Student: How can a small binder hold a surface where acidic, basic, polar and greasy side chains sit almost side by side? Every charge needs an opposite partner, yet the greasy spots still need cover. The target is a DUF2799 domain-containing protein from Vibrio, and the binder is a nanobody, numbered here straight along its chain.

Target sequence: MKWKVLLFSFALVGCSSQITPMLSDDVDAWQSYGEQRASDGYIVQSEKKLLAYAISGEVTSEQYQAYLNGYQLGKEEYCQQDARMLGRLGKPYRGICNDIDPFFQSDYDNAYRLW
Starting nanobody sequence: QVQLVESGGGLVQPGGSLRLSCAASGSTKHIMSMGWYRQAPGEQRESVASMLIVGRTKYADSVKGRFTISRDNAKNTVALQMNSLKPEDTAVYYCHAQAVRGDKEKPYWGQGTQVTVSS

Modelled complex:
């Protein structure tokens, strides 16, 4: 029986993208990762930090540029949401919208503080 | 850590054209976007046009169809072709870049170049 059940539990640990995402050499994967990161509201990552996620152990200029382009696309979408609703739902906001919507932070803070 | 140098401003008659150019130097691989802002006397600085490093563009409504942002061959240079200029386009035009420094974004600005549209 049950070695496969134990592997199932171990696989759940391995599925966390927050621990060690494995980015292939495909430039489109880097763009998609950047877009998802900003769409989830996370701050941008430096090239140095991205090294730990690269399957090859290297980050090319093309891959890093694709990551940054994706991040900007996701950030533009993320910052279109209603900051008051985000705050009312108690979701985290990490301050990434200052250049796109200078009122996002204050709208978020005012709604969040009602809790 | 990123330096921006504008060129191409000047005096032009209404209906005329100008082409602004901006070259980035320094840590240019960290650039996320480049673009143009303008500021008229007594007004707030406003975005005019922007371009992501892979080519997606955005324009202010007041300039759509008249202004075109493009990348020059060097890829770290952006240009703003301004056609059908109007007196209300008179402003100081600033090159802008958004770039990663550490684990955060920083804005970088050029010195500005004057564009004057006058009969």
């Amino acid at each position: 029986m049950k070695w496969k059940v134990l592997l199932f539990s171990f696989a759940l640990v391995g599925c966390s993208s927050q621990i060690t995402p494995m980015l292939s050499d495909d430039v489109d994967a880097w763009q998609s990762y950047g877009e998802q990161r900003a769409s989830d509201g996370y701050i941008v990552q430096s090239e140095k930090k991205l090294l730990a996620y690269a399957i090859s152990g290297e980050v090319t200029s093309e891959q890093y540029q694709a990551y940054l382009n994706g991040y900007q696309l996701g950030k533009e979408e993320y910052c279109q949401q209603d900051a008051r609703m985000l705050g009312r739902l108690g979701k985290p906001y990490r301050g990434i919208c200052n250049d796109i919507d200078p009122f996002f932070q204050s709208d978020y803070d005012n709604a969040y503080r009602l809790w | 850590q990123v330096q921006l140098v504008e060129s191409g401003g000047g005096l032009v008659q209404p209906g005329g054209s100008l082409r602004l150019s901006c070259a980035a130097s320094g840590s240019t691989k960290h650039i996320m976007s480049m673009g143009w802002y303008r500021q008229a006397p007594g007004e707030q600085r406003e975005s005019v046009a922007s371009m992501l490093i892979v080519g997606r563009t955005k324009y202010a409504d007041s300039v759509k169809g008249r202004f075109t942002i493009s990348r020059d061959n060097a890829k770290n240079t952006v240009a703003l072709q301004m056609n059908s200029l109007k007196p209300e386009d008179t402003a100081v035009y600033y090159c802008h870049a958004q770039a990663v420094r550490g684990d955060k974004e920083k804005p970088y600005w050029g010195q500005g170049t004057q564009v004057t549209v006058s009969s």

Tutor: Everything we say here about structure or binding is computed; none of it has been measured. The site combines helices with nearby loops. In the starting model, the binder's Lys29 and Arg56 form salt bridges with the target's Glu47 and Glu76, and the binder's Glu105 forms one with the target's Lys75. The binder's Asp103 hydrogen-bonds to the target's Ser46. Between these, binder Met32, Leu52, Ile53, Val54 and Val100 supply greasy contact.

Student: The first design carries two edits, His30Asp and Val54Thr. What do the old residues do?

Tutor: His30 hydrogen-bonds to the target's Tyr64 and rests against it, while Val54 leans on the target's Asn69. With both edits, predicted affinity rises by a large margin, so this design becomes the parent. Asp30 keeps the contacts with Tyr64, although it sits near the like-charged Glu47. Thr54 now touches the target's Gln72 and Leu73. The contacts don't explain so large a gain, and the two edits can't be credited separately.

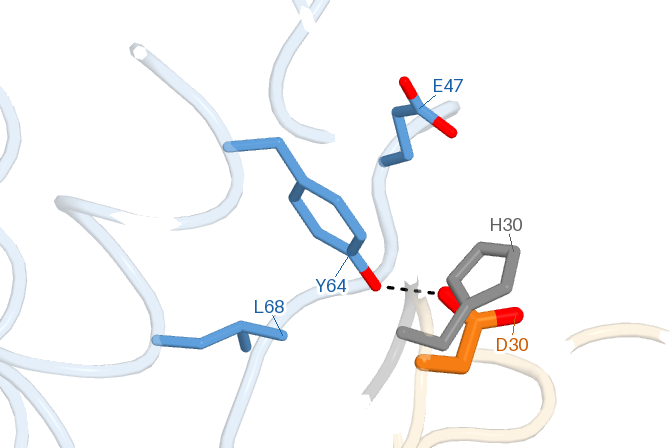
His30Asp on the binder, with the old side chain in gray, the new one in orange and the target's Glu47, Tyr64 and Leu68 in blue. Here and below, any dashes link polar atoms that lie close in one sampled model; a bond that most other predictions lack is treated as absent in the text.

Student: Next come Lys29Phe and Glu105Val. Both remove a charge from the binder.

Tutor: Yes. In the parent, Lys29 pairs with the target's Glu47, lies against Tyr64 and uses its own backbone to hydrogen-bond to Gln65. Glu105 pairs with the target's Lys75 and touches Val44, though Asp99 is a like charge nearby. The double edit falls far behind in the prediction, and the parent stays. The model doesn't settle on a placement for the new side chains, so there are no new contacts to read. Losing two opposite-charge pairs is a plausible cause.

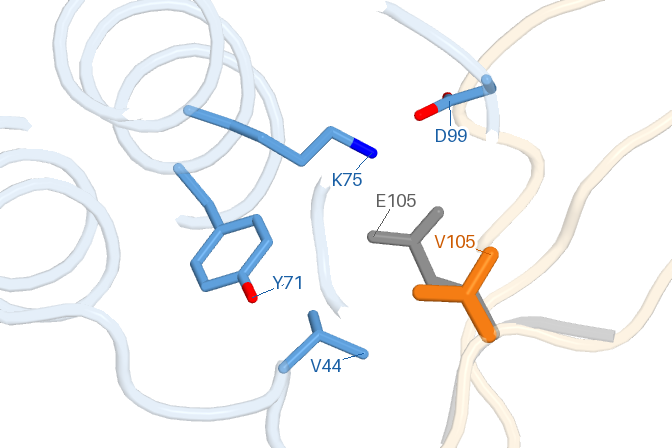
Glu105Val on the binder, laid onto the earlier design's pose, near the target's Val44, Tyr71, Lys75 and Asp99.

Student: What about Gln98Asn, a single edit that shortens a polar side chain?

Tutor: Gln98 rests against the target's Asp99. With Asn there, the design comes out ahead in the prediction, a plain gain, and it becomes the new parent. Oddly, Asn98 makes only slight contact with Asp99, so the visible contacts don't account for the improvement.

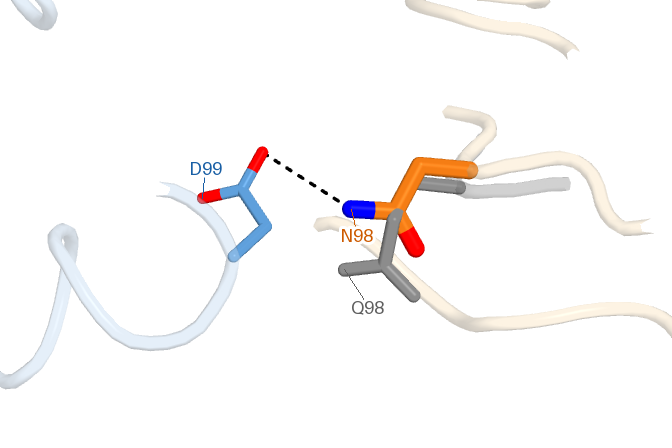
Gln98Asn on the binder, beside the target's Asp99.

Student: Now Lys29Ile, on its own. Does the lysine matter by itself?

Tutor: Its contacts are the ones described before: the salt bridge to the target's Glu47, the packing on Tyr64 and the backbone hydrogen bond to Gln65. Predicted affinity falls steeply, and the parent is kept. No reliable position emerges for Ile29. Since this is the only edit, the loss belongs to it, and the likely reason is that isoleucine has no charge to offer Glu47.

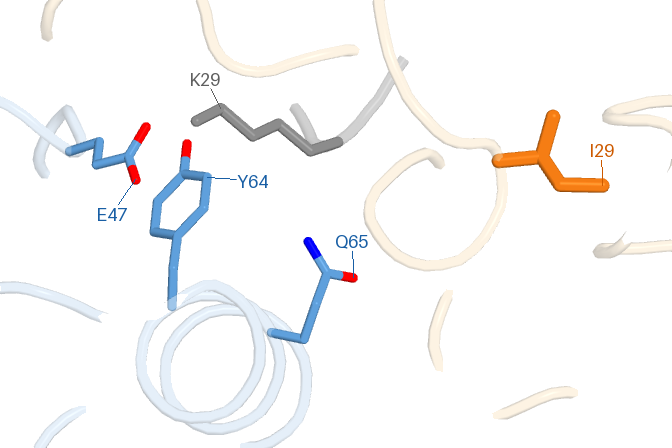
Lys29Ile on the binder, laid onto the earlier design's pose, near the target's Glu47, Tyr64 and Gln65.

Student: Then Thr54Ser and Asp103Gln together.

Tutor: Thr54 touches the target's Gln72 and Leu73. Asp103 hydrogen-bonds to both the side chain and the backbone of the target's Ser46, and lies against Lys49. The pair scores far below the parent in the prediction, so neither edit is carried forward. The model is too unsure of this complex to show what replaces the old contacts. Gln103 lacks the negative charge that suits Lys49, but this design can't separate that from the change at 54.

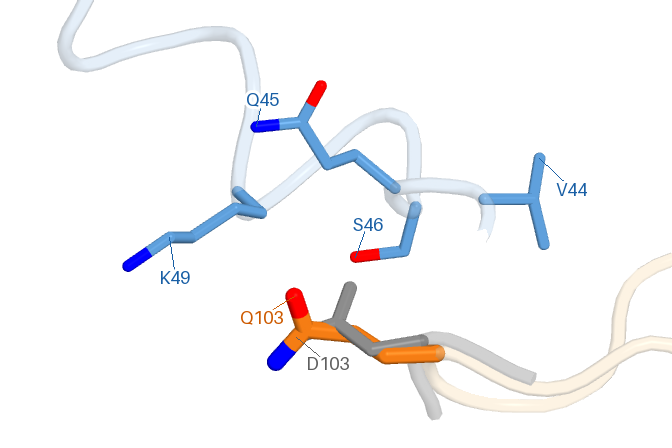
Asp103Gln on the binder, near the target's Val44, Gln45, Ser46 and Lys49.

Student: Asp103Ser tests that position alone. Serine is still polar, so is that enough?

Tutor: The predictions say no: this design lands far behind, and the parent stands. Ser103 only grazes the target's Ile43, Val44 and Ser46. The hydrogen bonds to Ser46 and the contact with Lys49 are gone. Serine is shorter than aspartate and uncharged, which probably explains the loss.

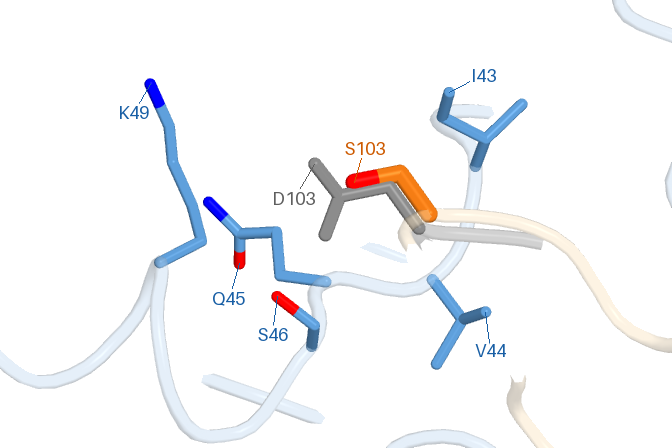
Asp103Ser on the binder, near the target's Ile43, Val44, Gln45, Ser46 and Lys49.

Student: Next, Ile53Leu with Glu105Ile.

Tutor: Ile53 packs against the target's Leu68 and Asn69, and Glu105 holds its salt bridge with Lys75. Predicted affinity drops a long way, leaving the parent unchanged. Leu53 touches the same two residues as before. Ile105 swaps the salt bridge for contact with the target's Val44, and the binder's Thr54 loses its touch on Gln72. The missing charge pair is the clearest difference, though the edits aren't separated.

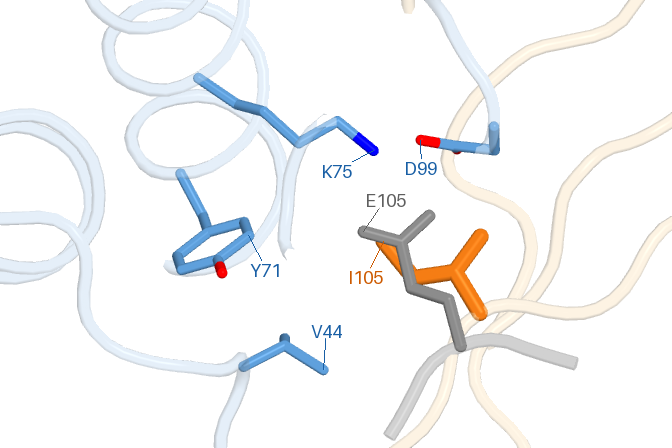
Glu105Ile on the binder, near the target's Val44, Tyr71, Lys75 and Asp99.

Student: Arg56Lys and Val100Thr look like mild edits. One keeps the charge, the other roughly the size.

Tutor: Arg56 both packs on the target's Glu76 and forms a salt bridge with it; Val100 packs on Val44. Mild or not, the design comes out far behind in the prediction, and the parent remains. Lys56 keeps the salt bridge, but Thr100 moves to the target's Ile43. The whole binder shifts, and Lys29 loses its contacts with Glu47, Tyr64 and Gln65. The more polar Thr100 may fit the greasy loop less well, but Arg56Lys could also contribute.

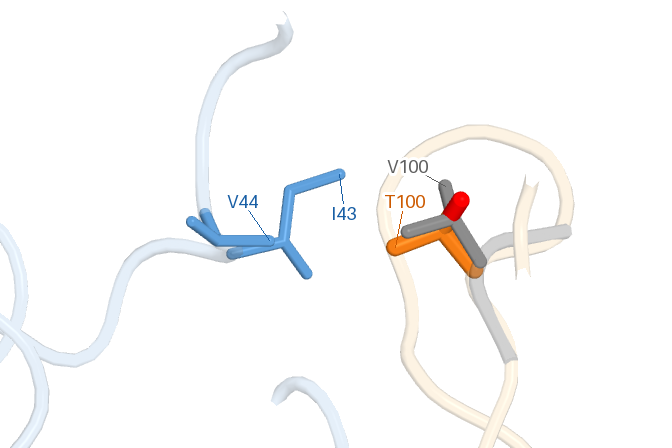
Val100Thr on the binder, with the old binder laid onto the new pose, near the target's Ile43 and Val44.

Student: Now Met32Leu and Ile53Gly.

Tutor: Met32 packs on the target's Leu68 and Gln72, and Ile53 on Leu68 and Asn69. Together the edits score below the parent in the prediction, a plain loss, so they are dropped. Leu32 keeps both of the methionine's contacts, while Gly53 has only a faint touch on Asn69. Glycine has no side chain to cover the greasy spot, which is the likelier weakness.

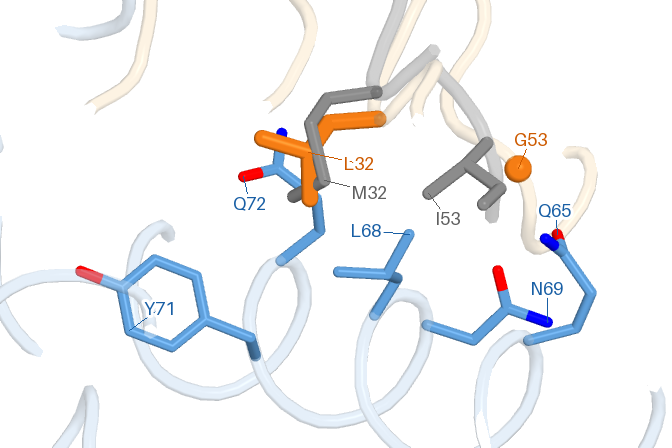
Met32Leu and Ile53Gly on the binder, near the target's Gln65, Leu68, Asn69, Tyr71 and Gln72.

Student: Could aromatic rings fill the site better? Take Met32Phe with Leu52Phe.

Tutor: Met32 has the contacts just mentioned, and Leu52 packs on the target's Gln72 and Glu76. With both rings in place, predicted affinity falls sharply, and the parent holds. Phe32 reaches Val44, Leu68 and Tyr71, but Phe52 makes only light contact with Gln72, Glu76 and Asp99. Asp103 also loses its packing on Lys49. Two bulkier side chains may crowd the site, though which one matters more is open.

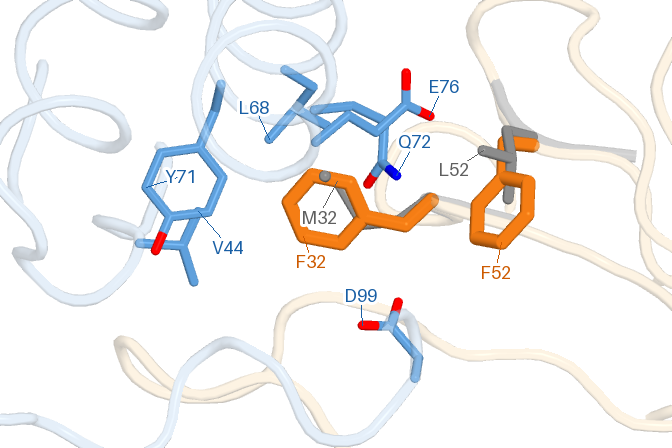
Met32Phe and Leu52Phe on the binder, near the target's Val44, Leu68, Tyr71, Gln72, Glu76 and Asp99.

Student: And the subtler reshuffle, Leu52Val with Ile53Leu?

Tutor: Leu52 starts on the target's Gln72 and Glu76, Ile53 on Leu68 and Asn69. This design comes out behind in the prediction, plainly but not drastically, and the parent stays. Val52 keeps Gln72 and loses Glu76; Leu53 keeps both its contacts. The shorter valine may simply reach less, but the design doesn't isolate it.

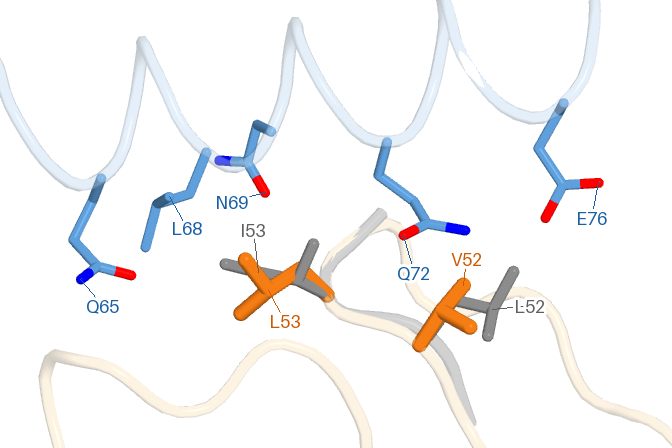
Ile53Leu and Leu52Val on the binder, near the target's Gln65, Leu68, Asn69, Gln72 and Glu76.

Student: Asp30Pro and Asn98Trp are bolder. What is at stake there?

Tutor: Asp30 hydrogen-bonds to the target's Tyr64, and the binder's Asn98 sits lightly by Asp99. The double edit scores far below the parent in the prediction and goes no further. Pro30 packs on Tyr64 and Leu68 without the hydrogen bond, and Trp98 presses on the target's own Asn98 and on Asp99. Lys29 loses its salt bridge and its other contacts. Either edit could be disturbing the lysine.

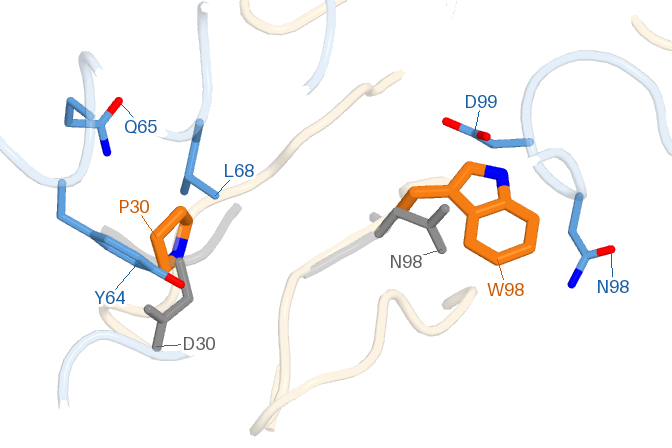
Asp30Pro and Asn98Trp on the binder, near the target's Tyr64, Gln65, Leu68, Asn98 and Asp99.

Student: Val100Ile adds just a little greasy bulk. Does it help?

Tutor: Val100 packs on the target's Val44. Predicted affinity is essentially level with the parent, so the valine is kept. Ile100 touches Val44 and adds Leu68, while Leu52 loses its contact with Glu76. The gain and the loss may offset each other.

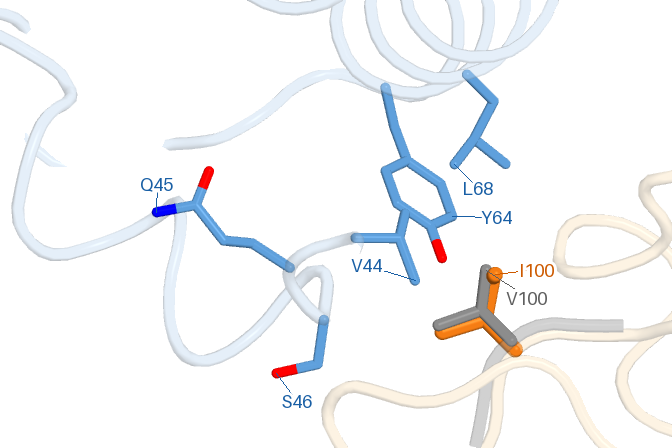
Val100Ile on the binder, near the target's Val44, Gln45, Ser46, Tyr64 and Leu68.

Student: Next is Met32Leu with Asn98Glu.

Tutor: Met32 covers the target's Leu68 and Gln72, and Asn98 barely meets Asp99. The prediction puts this design far behind, and the parent is unchanged. Its interface is too uncertain in the model to list new contacts. An acidic Glu98 near the target's acidic Asp99 would be expected to repel it, which makes that edit the likelier problem, but not a proven one.

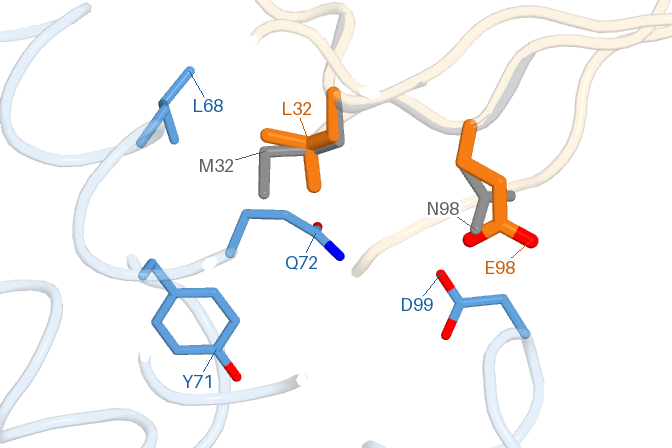
Met32Leu and Asn98Glu on the binder, laid onto the earlier design's pose, near the target's Leu68, Tyr71, Gln72 and Asp99.

Student: Asp30Glu keeps the charge, and Leu52Phe comes with it.

Tutor: Asp30 bonds to the target's Tyr64 near Glu47, and Leu52 covers Gln72 and Glu76. The design is about even with the parent in the prediction, so it isn't adopted. Glu30 keeps only its proximity to Glu47, and Phe52 packs on Gln72. Lys29 loses Tyr64 and Asp103 loses Lys49, but Lys58 gains a hydrogen bond to the backbone of the target's Asp99. So Phe52 can be tolerated, at least in this company.

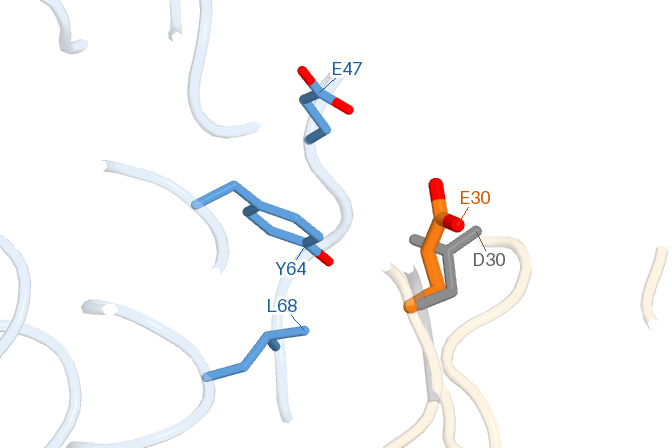
Asp30Glu on the binder, near the target's Glu47, Tyr64 and Leu68.

Student: What if both positions are stripped back, with Asp30Gly and Leu52Gly?

Tutor: That removes Asp30's bond to the target's Tyr64 and Leu52's cover over Gln72 and Glu76. Predicted affinity falls plainly, and the parent stays. Gly30 and Gly52 just brush Leu68 and Gln72. Ser33 gains a hydrogen bond to Asp99 and Thr54 one to Glu76, but Arg56 loses its salt bridge with Glu76. The new bonds apparently don't make up for the lost side chains.

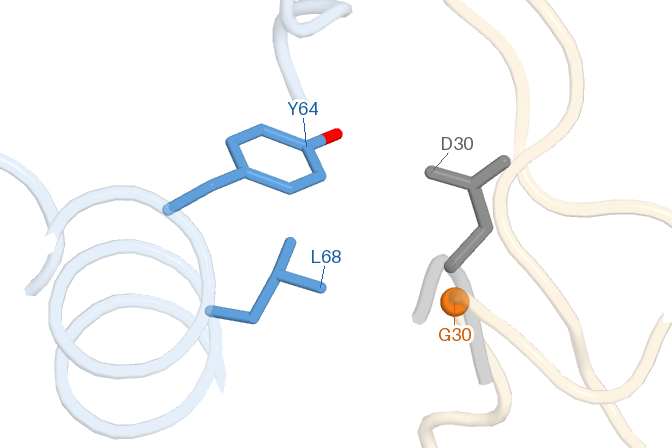
Asp30Gly on the binder, near the target's Tyr64 and Leu68.

Student: Val100Lys puts a charge where the valine meets the target's Val44.

Tutor: It comes out behind in the prediction, a plain loss, and the parent is retained. Lys100 actually touches more, packing on Ile43 and Val44 and hydrogen-bonding to Val44's backbone, but the binder sits differently on the target. A charged side chain is probably a poor match for these greasy residues.

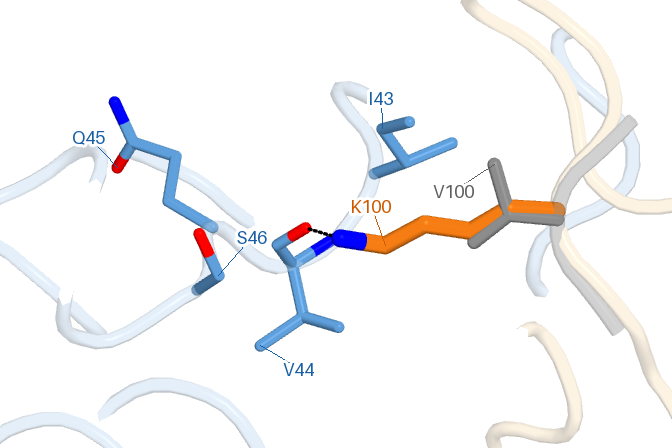
Val100Lys on the binder, with the old binder laid onto the new pose, near the target's Ile43, Val44, Gln45 and Ser46.

Student: Ile53Ser and Val100Asn make two greasy positions polar.

Tutor: Ile53 covers the target's Leu68 and Asn69, and Val100 covers Val44. The design scores far below the parent in the prediction, so both edits are dropped. Ser53 hardly meets Leu68. Asn100 packs on Ile43 and hydrogen-bonds to Val44's backbone, again in a changed pose. Lost greasy cover is a fair inference, shared between the two.

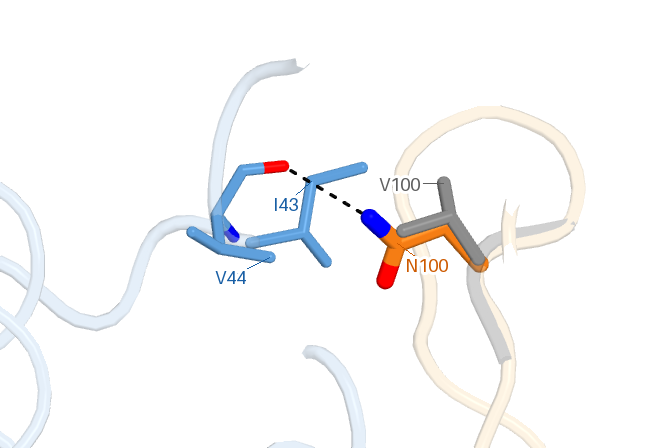
Val100Asn on the binder, with the old binder laid onto the new pose, near the target's Ile43 and Val44.

Student: And Met32Leu with Lys104Gly?

Tutor: Met32 packs on the target's Leu68 and Gln72, while Lys104 has little contact with Val44. Predicted affinity rises plainly, and this design becomes the parent. Leu32 keeps both contacts, and its backbone hydrogen-bonds to Gln72. Gly104 forms a backbone-to-backbone hydrogen bond with Val44. Ser33 now bonds to Asp99 and Thr54 to Glu76, and Leu52 reaches Ile100, while Asp30 keeps only its hydrogen bond to Tyr64. The added hydrogen bonds may explain the gain, but the edits can't be credited separately.

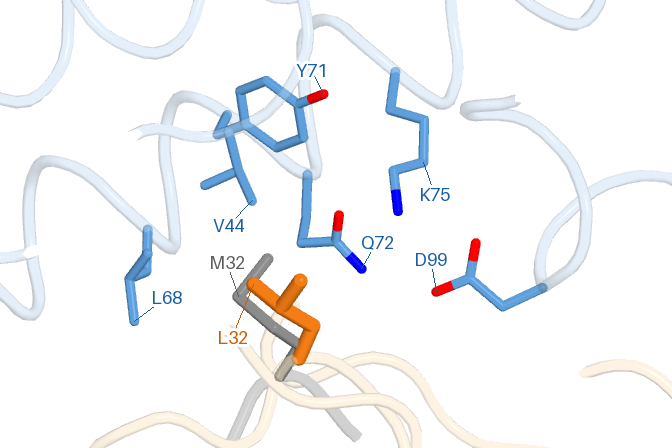
Met32Leu on the binder, near the target's Val44, Leu68, Tyr71, Gln72, Lys75 and Asp99.

Student: So which design ends up on top?

Tutor: That last one. It carries His30Asp, Met32Leu, Val54Thr, Gln98Asn and Lys104Gly, and its predicted affinity is far above the starting design's.

Final nanobody sequence: QVQLVESGGGLVQPGGSLRLSCAASGSTKDILSMGWYRQAPGEQRESVASMLITGRTKYADSVKGRFTISRDNAKNTVALQMNSLKPEDTAVYYCHANAVRGDGEKPYWGQGTQVTVSS

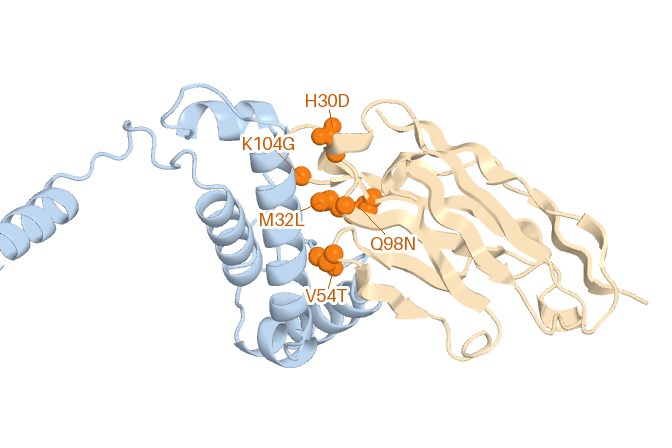
The whole final complex, with the target in pale blue, the binder in pale orange and the side chains that differ from the start as orange spheres.

Student: What does this target want from a binder, then?

Tutor: The predictions favor matched charges at the edges. Position 29 wants a lysine for the target's Glu47: isoleucine alone is costly there. Position 103 wants aspartate, which serves Ser46 and Lys49, and even serine alone loses heavily. Glutamate at 105, facing Lys75, and arginine at 56, facing Glu76, look valuable too, but their replacements were only tried alongside other edits.

Student: And between the charges?

Tutor: Greasy side chains of moderate size. At 100, valine and isoleucine are predicted to be equals against the target's Val44, while lysine does worse; threonine and asparagine also sit in losing designs. Isoleucine at 53 is the safe choice, since leucine, glycine and serine all appear only in designs that fall behind. Leucine suits 52, with phenylalanine tolerated once. Leucine at 32 works beside Gly104, although it also appears in two losing pairs.

Student: What about the polar spots?

Tutor: Aspartate at 30 and threonine at 54 arrive together in a much better design, so their shares are unknown. Glutamate at 30 holds level in its one pairing. At 98, asparagine beats glutamine on its own, for reasons the contacts don't show; tryptophan and glutamate there both come in poor designs. So the predictions advise against removing the charges at 29 and 103, placing polar or charged groups against Val44, or adding an acid beside Asp99 without a basic partner nearby.